Design review of a minibinder against the Paraburkholderia ribosomal subunit interface protein

Target sequence: MEISIHTSGLHLSRTESDALREHVHKRIKETFARIARRISHVTVHLEDVDGPRGGHAMHCLMKVGIGGATAALAQGRDRNLFALVNRVSACAAGNTLKRLKRRIDTAAFRRNSGLARDEQALSEQAREPSEPTV

Starting binder sequence: SSSLRENFKEVMAEYRKELKKLRAIAKSKDLSKEDRKKVRKNYRELRKEMISQRKKFKENLKAQ

Predicted complex (target, then binder):
């Protein structure tokens, strides 16, 4: 699971920026830990949307890449940057689970398609013959 | 600003690409009635998600 973080206009000190990036990495790893092997990438965008008008509301957009399915998306706006990340991460997890359920519903269709069957068979055979189970 | 807006546009393009794929699958030969129904359901649900995310994006910008 690859994590990319993009920020714009947040006007953070270097120390604050490092803390934010560390928090985002930790939160995403925790939030998606149970399904991490199904996730190819998570892309996070954080941007100050109030700009020169005052206030410090920020917009978070989080994209979760899922192998063999359309990415899940979550968005939020908040003045509290850490709370924003936490809330959007939770929304992204919910949307990802919905997407994974939808993927399961179409799995039988892919098995009936010769292409999907071939890909699945190759993937299963290419799985490391695991350590012998005891 | 432009980075977040550009990424949103990219994600919307991903939605449209997948919707196009599902529509093509729904028209393909060799689908059972049940499988075609499932594909059409997935199409409708994904389209709903795209519309919802677009509405949220507009709302997040408006609250400036």
């Amino acid at each position: 699971m690859e994590i990319s973080i993009h920020t714009s206009g947040l006007h953070l000190s270097r120390t604050e920026s490092d803390a934010l990036r560390e928090h985002v990495h930790k939160r995403i790893k925790e939030t998606f830990a149970r399904i991490a092997r199904r996730i190819s990438h998570v892309t996070v965008h954080l941007e100050d949307v109030d700009g020169p008008r005052g206030g410090h509301a920020m917009h978070c957009l989080m994209k979760v890449g899922i192998g063999g399915a359309t990415a899940a998306l979550a968005q939020g706006r908040d003045r509290n940057l850490f709370a924003l990340v936490n809330r959007v991460s939770a929304c992204a997890a919910g949307n990802t689970l919905k997407r994974l359920k939808r993927r399961i519903d179409t799995a039988a269709f892919r098995r009936n398609s010769g292409l999907a069957r071939d890909e699945q068979a190759l993937s299963e055979q290419a799985r490391e013959p695991s350590e012998p189970t005891v | 600003s432009s980075s977040l807006r550009e990424n949103f546009k990219e994600v919307m393009a991903e939605y449209r690409k997948e919707l196009k794929k599902l529509r093509a699958i729904a028209k393909s030969k060799d689908l059972s009635k049940e499988d075609r129904k499932k594909v059409r359901k997935n199409y409708r649900e994904l389209r709903k998600e795209m519309i919802s995310q677009r509405k949220k994006f507009k709302e997040n910008l408006k609250a400036q």

The site on this ribosomal subunit interface protein spanned a sheet, bearing His45, His59, Leu61, Lys63, Leu73 and Gln75, and a helical stretch, bearing Arg99, Arg102 and Phe109. The 64-residue binder laid two helices across it. All structures and outcomes here were predicted, and none was measured. Each variant was made from the best design so far, called the parent, and compared with it. Mutations always refer to the binder.

The first variant carried Gln53Leu, in the second helix. The glutamine had rested against target Leu73 and formed hydrogen bonds to its backbone and to Gln75. The predicted effect was strongly negative. The variant had no reliably modelled binding mode, probably because leucine can supply nonpolar contact but cannot replace the hydrogen bonds of an amide.

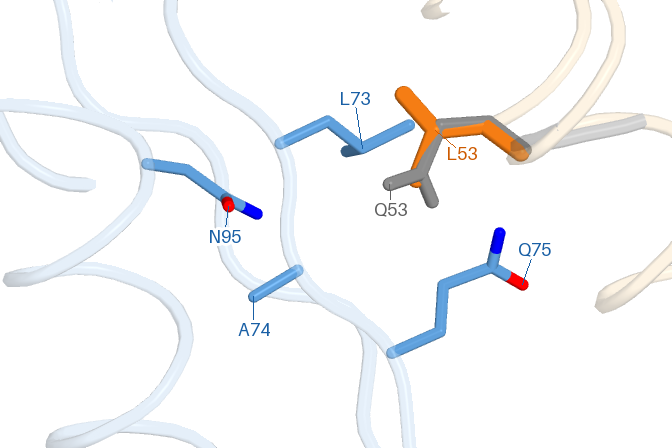
Gln53Leu laid onto the parent's pose near target Leu73 and Gln75, with the old side chain gray, the new one orange and target residues blue. Each close-up shows one of several predicted models, with close polar atoms joined by dashes; some don't hold up in repeat predictions, and the text doesn't count them.

Glu14Asp shortened an acid in the first helix that had formed a salt bridge with target Lys63. This variant came out ahead in the prediction and became the parent. The binder shifted, and its Asp14 lay against target Thr70. The shorter side chain may have suited that placement, though the contacts alone did not explain the gain.

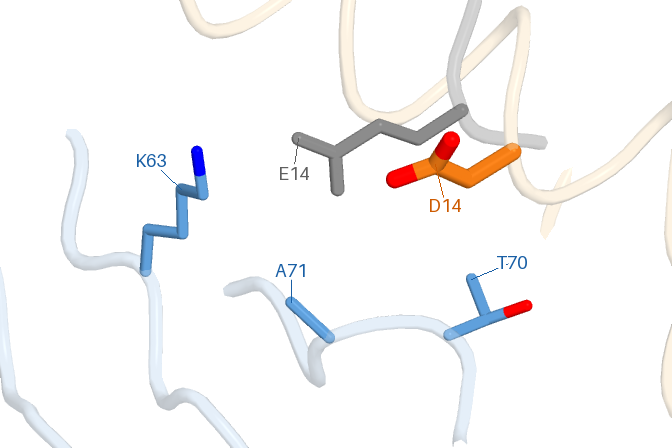
Glu14Asp with target Lys63, Thr70 and Ala71.

Arg36Met, Lys38Leu and Asn60Ser were combined in the second helix. Of the old residues, only Asn60 had steadily engaged the target, hydrogen bonding to His59 and touching Arg77. Together they were predicted to impair binding severely, and no dependable complex emerged. Serine may have been too short for the hydrogen bond, but its effect was not isolated.

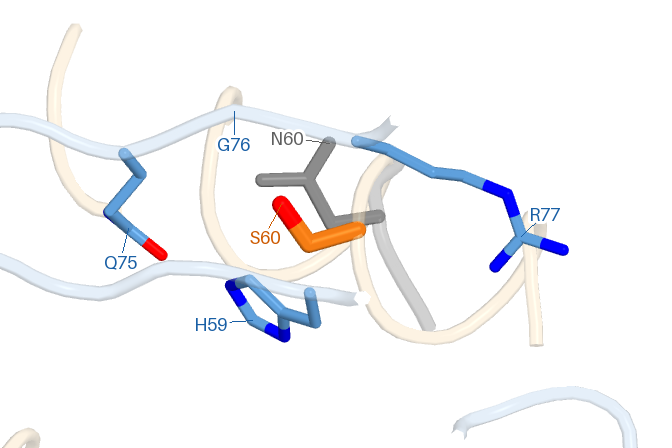
Asn60Ser laid onto the parent's pose beside target His59 and Arg77.

In the first helix, Asp14Glu, Tyr15Val and Ile25Ala came together. Binder Asp14 and Tyr15 had touched target Thr70, the tyrosine had also hydrogen bonded to target Arg99, and the isoleucine had met target Phe109. The variant was predicted to bind far worse and could not be placed with confidence. Shrinking two side chains while undoing Glu14Asp plausibly removed support at several points.

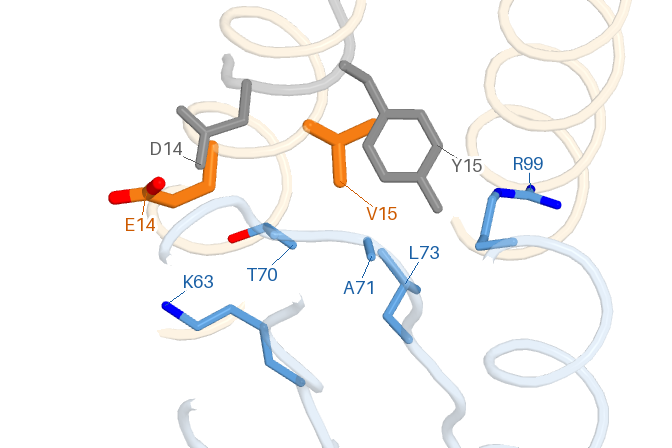
Tyr15Val and Asp14Glu with target Lys63, Thr70 and Arg99.

Phe8Leu, Gln53Tyr and Asn60Gln all faced the target's sheet. There the phenylalanine had covered Leu61, Leu73 and Gln75, the glutamine had bonded to Leu73 and Gln75, and the asparagine to His59. This set fell far behind in the prediction, with no trustworthy pose. Losing binder Gln53 could have been enough, as the earlier leucine suggested, although the other mutations may have contributed.

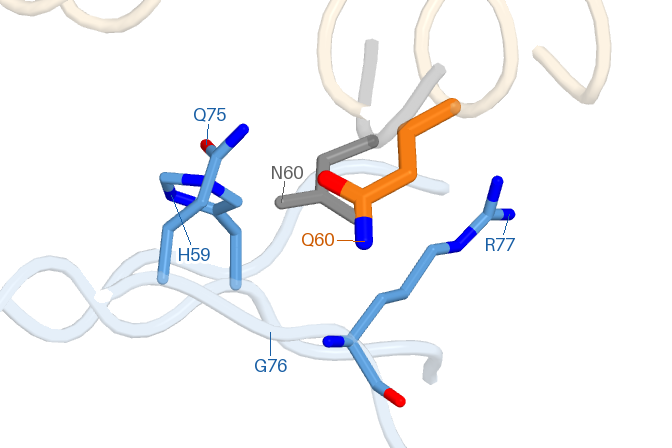
Asn60Gln with target His59, Gln75 and Arg77.

Lys21Glu reversed the charge of a first-helix residue that had no steady target contact. It was expected to enhance affinity greatly and was carried forward. The new glutamate formed a salt bridge with target Arg103, while binder Asp14 gained a bridge to target Arg99 and a hydrogen bond to the backbone of target Ala71. Some packing on the sheet was lost. An acid probably suited the target's arginine-rich helix better than another positive charge.

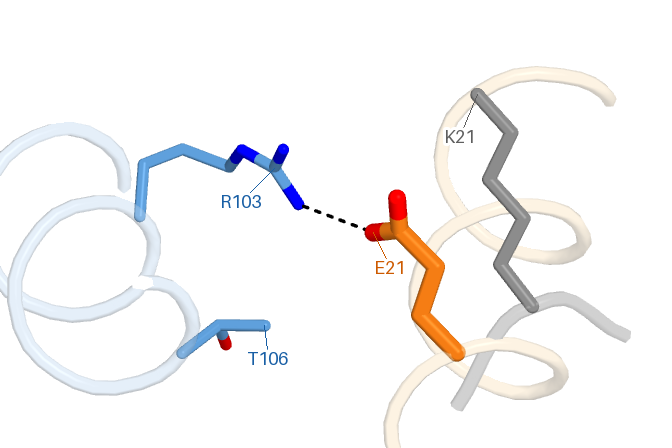
Lys21Glu with target Arg103 and Thr106.

Glu6Gly removed a side chain early in the first helix that had made no lasting contact with the target. Predicted binding was essentially unchanged, and the parent was kept. Glycine made no contact either, consistent with a position outside the interface.

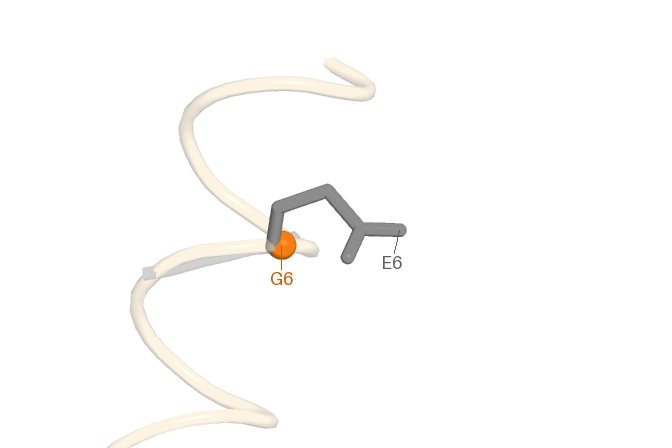
Glu6Gly, with no target residue near enough to draw.

The next variant joined Ser3Met, Lys38Trp and Asn60Val. On the target, the serine had grazed His45, the lysine had lain against Phe109 and the asparagine against His59. A large reduction in affinity was expected. All three replacements still met those partners, with methionine adding target His6 and tryptophan target Asp105, but binder Glu18 and Leu22 lost target Thr106. The added contacts evidently did not compensate, and no single mutation could be blamed.

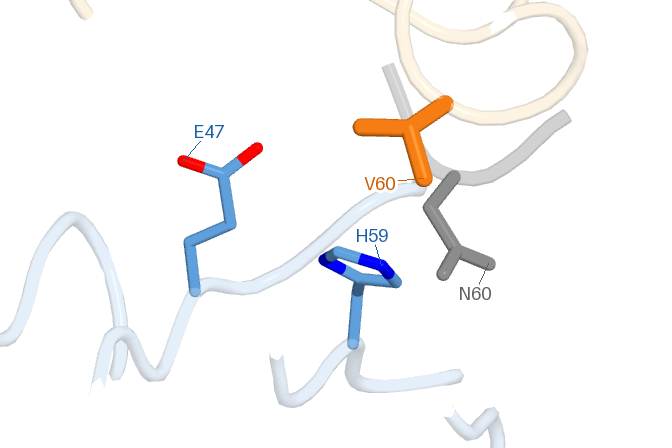
Asn60Val near target Glu47 and His59, with the parent laid onto the new pose.

Near the binder's C terminus, Ala63Lys replaced a residue that had only brushed target Asp50 and Arg77. The predicted effect was neutral, so it was not retained. Lysine merely skimmed the same residues and target Val49, suggesting that this tail contributed little.

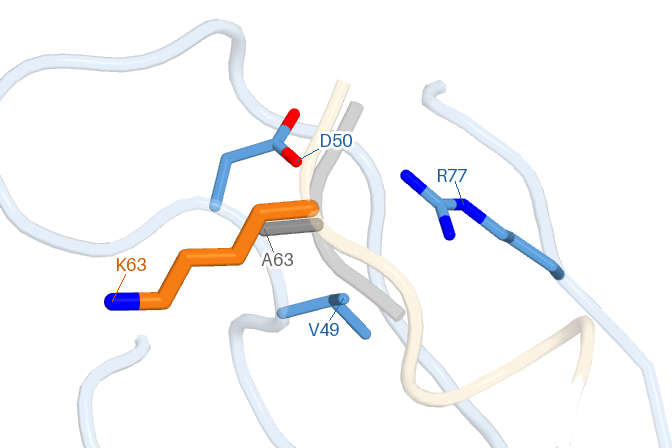
Ala63Lys with target Val49, Asp50 and Arg77.

Lys38Phe changed only the second-helix lysine that lay against target Phe109. The variant came out far behind in the prediction. The binder adopted a different pose, with the new ring on target Lys63, Ala71 and Leu73. An exposed aromatic group may have favored a competing arrangement on the sheet.

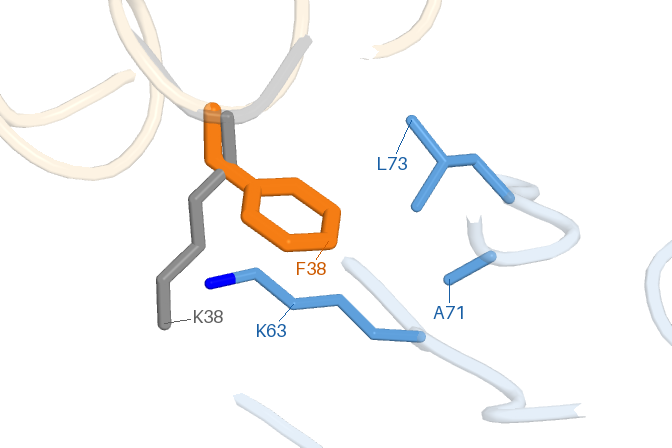
Lys38Phe near target Lys63, Ala71 and Leu73, with the parent laid onto the new pose.

Glu49Tyr replaced a second-helix acid that had paired with target Arg102. It was predicted to impair binding. Tyrosine hydrogen bonded to target Asn95 and the Leu73 backbone, but the salt bridge disappeared and binder Gln53 no longer packed against target Leu73. The charge pair and undisturbed neighbors were probably worth more than the new bonds.

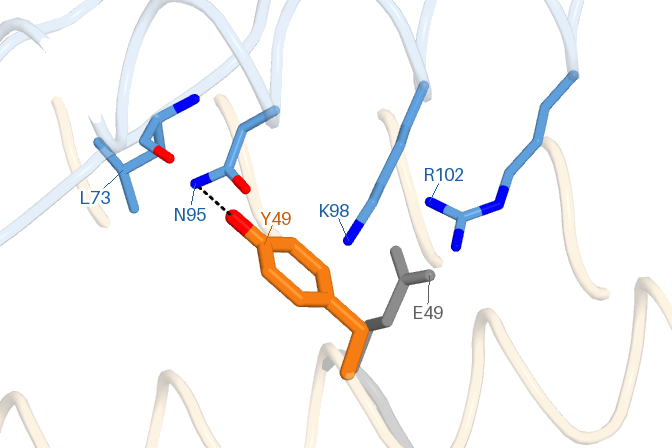
Glu49Tyr with target Leu73, Asn95 and Arg102.

Ser2Met, Ile25Phe and Val39Ala were made together. On the target, the serine had lightly touched His45, the isoleucine had contacted Phe109 and Arg110, and the valine Phe109. The combination was predicted to bind better and became the parent. Binder Met2 made a backbone hydrogen bond to target His45, the other two positions kept their partners, and binder Leu22 and Leu31 joined the packing around target Phe109. A larger residue on one helix and a smaller one on the other may have cradled that ring better, though their shares were not separated.

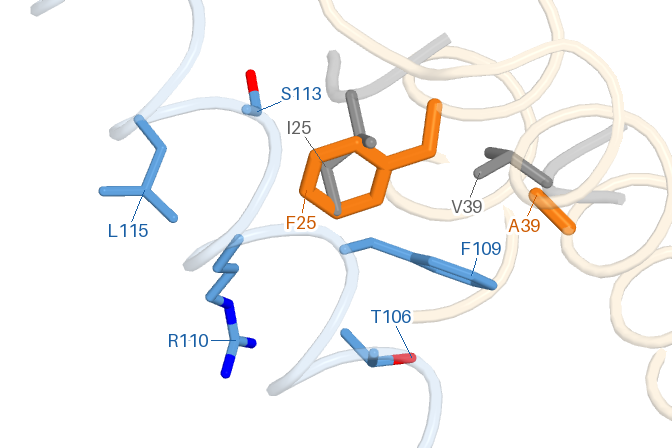
Ile25Phe and Val39Ala with target Thr106, Phe109 and Arg110.

Phe8Tyr, Ala39Arg and Lys56Arg altered residues that had contacted, respectively, the target's Leu61 and Leu73 pair, Phe109 and Gln75. The predicted effect was negative. The pose shifted, and although binder Arg39 still met target Phe109, the other two replacements scarcely reached their partners. A hydroxyl may have been unwelcome against the leucines, but either arginine could also have mattered.

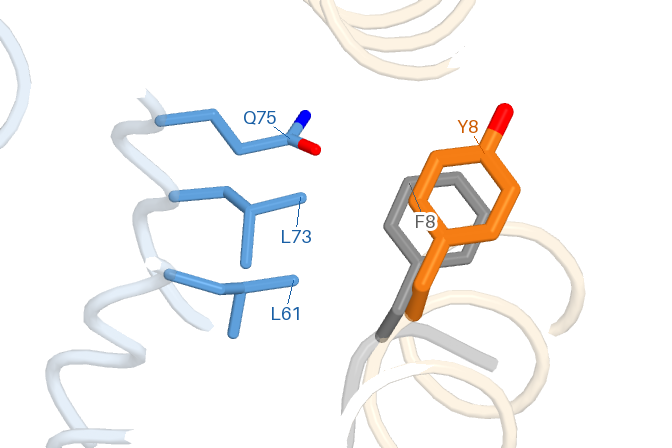
Phe8Tyr with target Leu61, Leu73 and Gln75.

Met2His changed the residue near the N terminus whose backbone had bonded to target His45. It came out level in the prediction and was not kept. Histidine made only glancing contact with that partner, so neither methionine nor its backbone bond seemed essential.

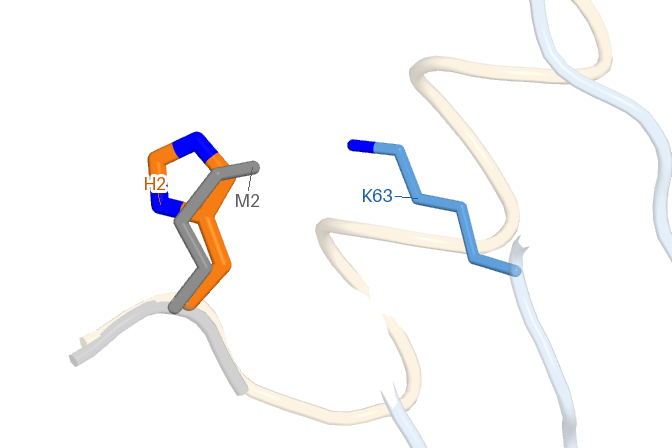
Met2His with target Lys63.

Phe25Ala removed the first-helix ring that had rested on target Phe109 and Arg110. This was expected to reduce affinity sharply. Alanine had no steady contact, binder Leu22 lost target Phe109, and binder Asp14 lost its bridge to target Arg99. Bulk at position 25 probably anchored this end of the interface and helped hold the rest in register.

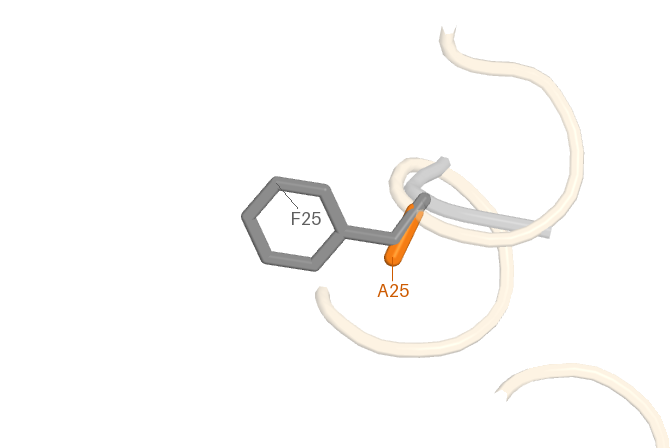
Phe25Ala, with the parent laid onto the new pose and no target residue near enough to draw.

Glu21Tyr replaced the acid that, in this parent, paired with target Arg110. Binding was predicted to stay about the same, and glutamate was retained. Tyrosine only grazed that arginine. Since the salt bridge appeared dispensable, the earlier gain at position 21 may have owed more to removing lysine than to adding an acid.

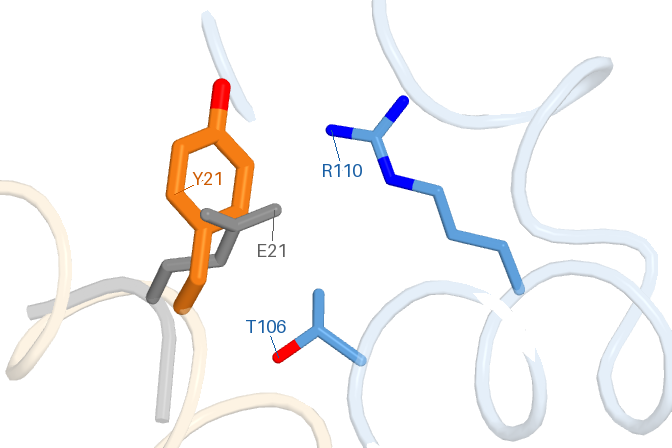
Glu21Tyr with target Thr106 and Arg110.

Another variant combined Glu10Phe, Phe25Tyr and Asn42Ser. On the target, the glutamate had paired with Lys63, the phenylalanine had contacted Phe109 and Arg110, and the asparagine had touched Arg102 and bonded to Asp105. It was predicted to bind worse. In a shifted pose, binder Phe10 had no steady partner, the tyrosine met target Ile104, Thr106 and Phe109, and the serine bonded to the backbone of target Arg102. Lost salt bridges from binder positions 10 and 14 may have contributed.

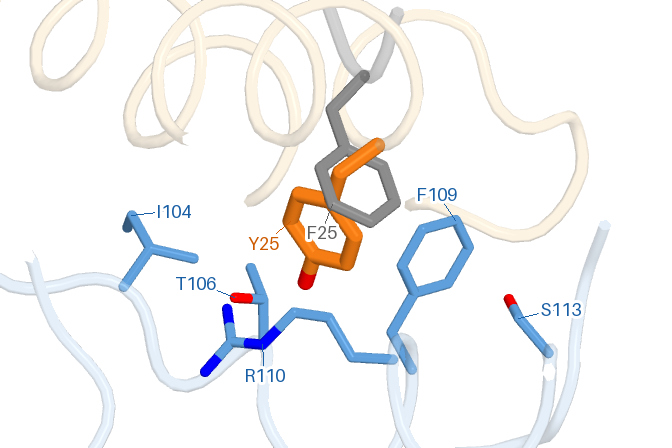
Phe25Tyr with target Ile104, Thr106 and Phe109.

Glu18Lys reversed a first-helix charge that had been paired with target Arg99. The predicted effect was large and negative. Lysine settled against target Thr70 as the binder shifted, and binder Asp14 also lost its bridge to target Arg99. Repulsion from that arginine was the likely cause.

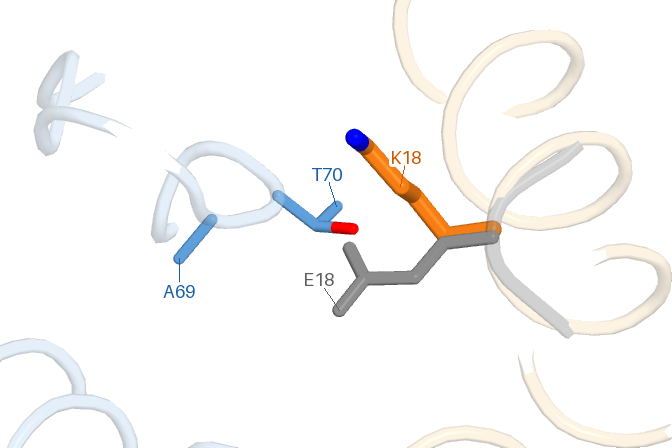
Glu18Lys near target Ala69 and Thr70, with the parent laid onto the new pose.

Asp35Asn neutralized a second-helix residue that had touched target Phe109 and hydrogen bonded to Asn112. Expected affinity hardly changed, and the parent stood. Asparagine kept the packing without the hydrogen bond, suggesting that neither that bond nor the charge counted for much.

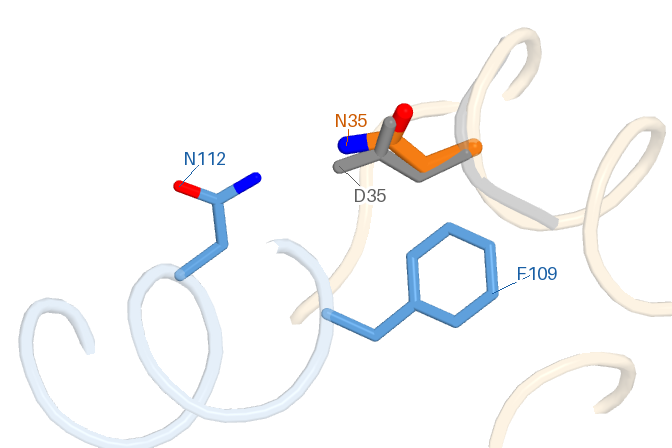
Asp35Asn with target Phe109 and Asn112.

The best design carried Ser2Met, Glu14Asp, Lys21Glu, Ile25Phe and Val39Ala. It was predicted to bind far better than the starting design, with a confidently modelled interface.

Final binder sequence: SMSLRENFKEVMADYRKELKELRAFAKSKDLSKEDRKKARKNYRELRKEMISQRKKFKENLKAQ

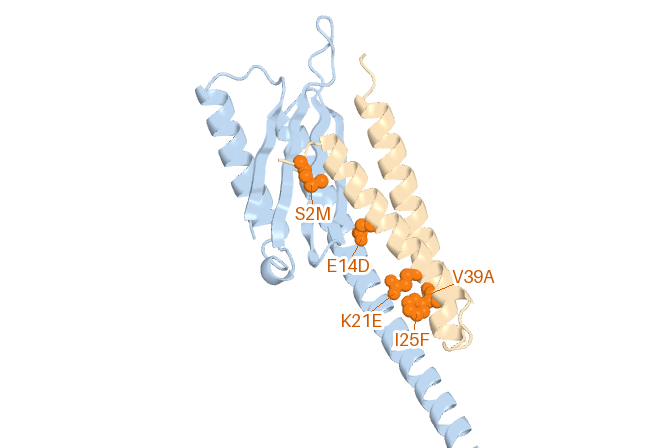
The whole final complex, with the target pale blue, the binder pale orange and side chains that differ from the start as orange spheres.

Overall, the predictions favored two nonpolar patches with acids between them. On the sheet, binder Leu4, Phe8 and Val11 covered the area around target Leu61 and Leu73, while the amide of binder Gln53 bonded to target Gln75. Binder Asn60 bonded to target His59, though it was never changed alone. At the other end, target Phe109 called for a bulky nonpolar residue at binder position 25, supported by Leu22, Leu31 and Ala39. Between the patches, acids at binder positions 14, 18 and 49 matched target Arg99 and Arg102, and position 21 accepted glutamate or tyrosine.

Binder positions 2, 6, 35 and 63 tolerated the substitutions tried. The predictions argued against lysine at 18 or 21, alanine at 25, phenylalanine at 38, and trading the polar contacts of binder Glu49 or Gln53 for more hydrophobic side chains.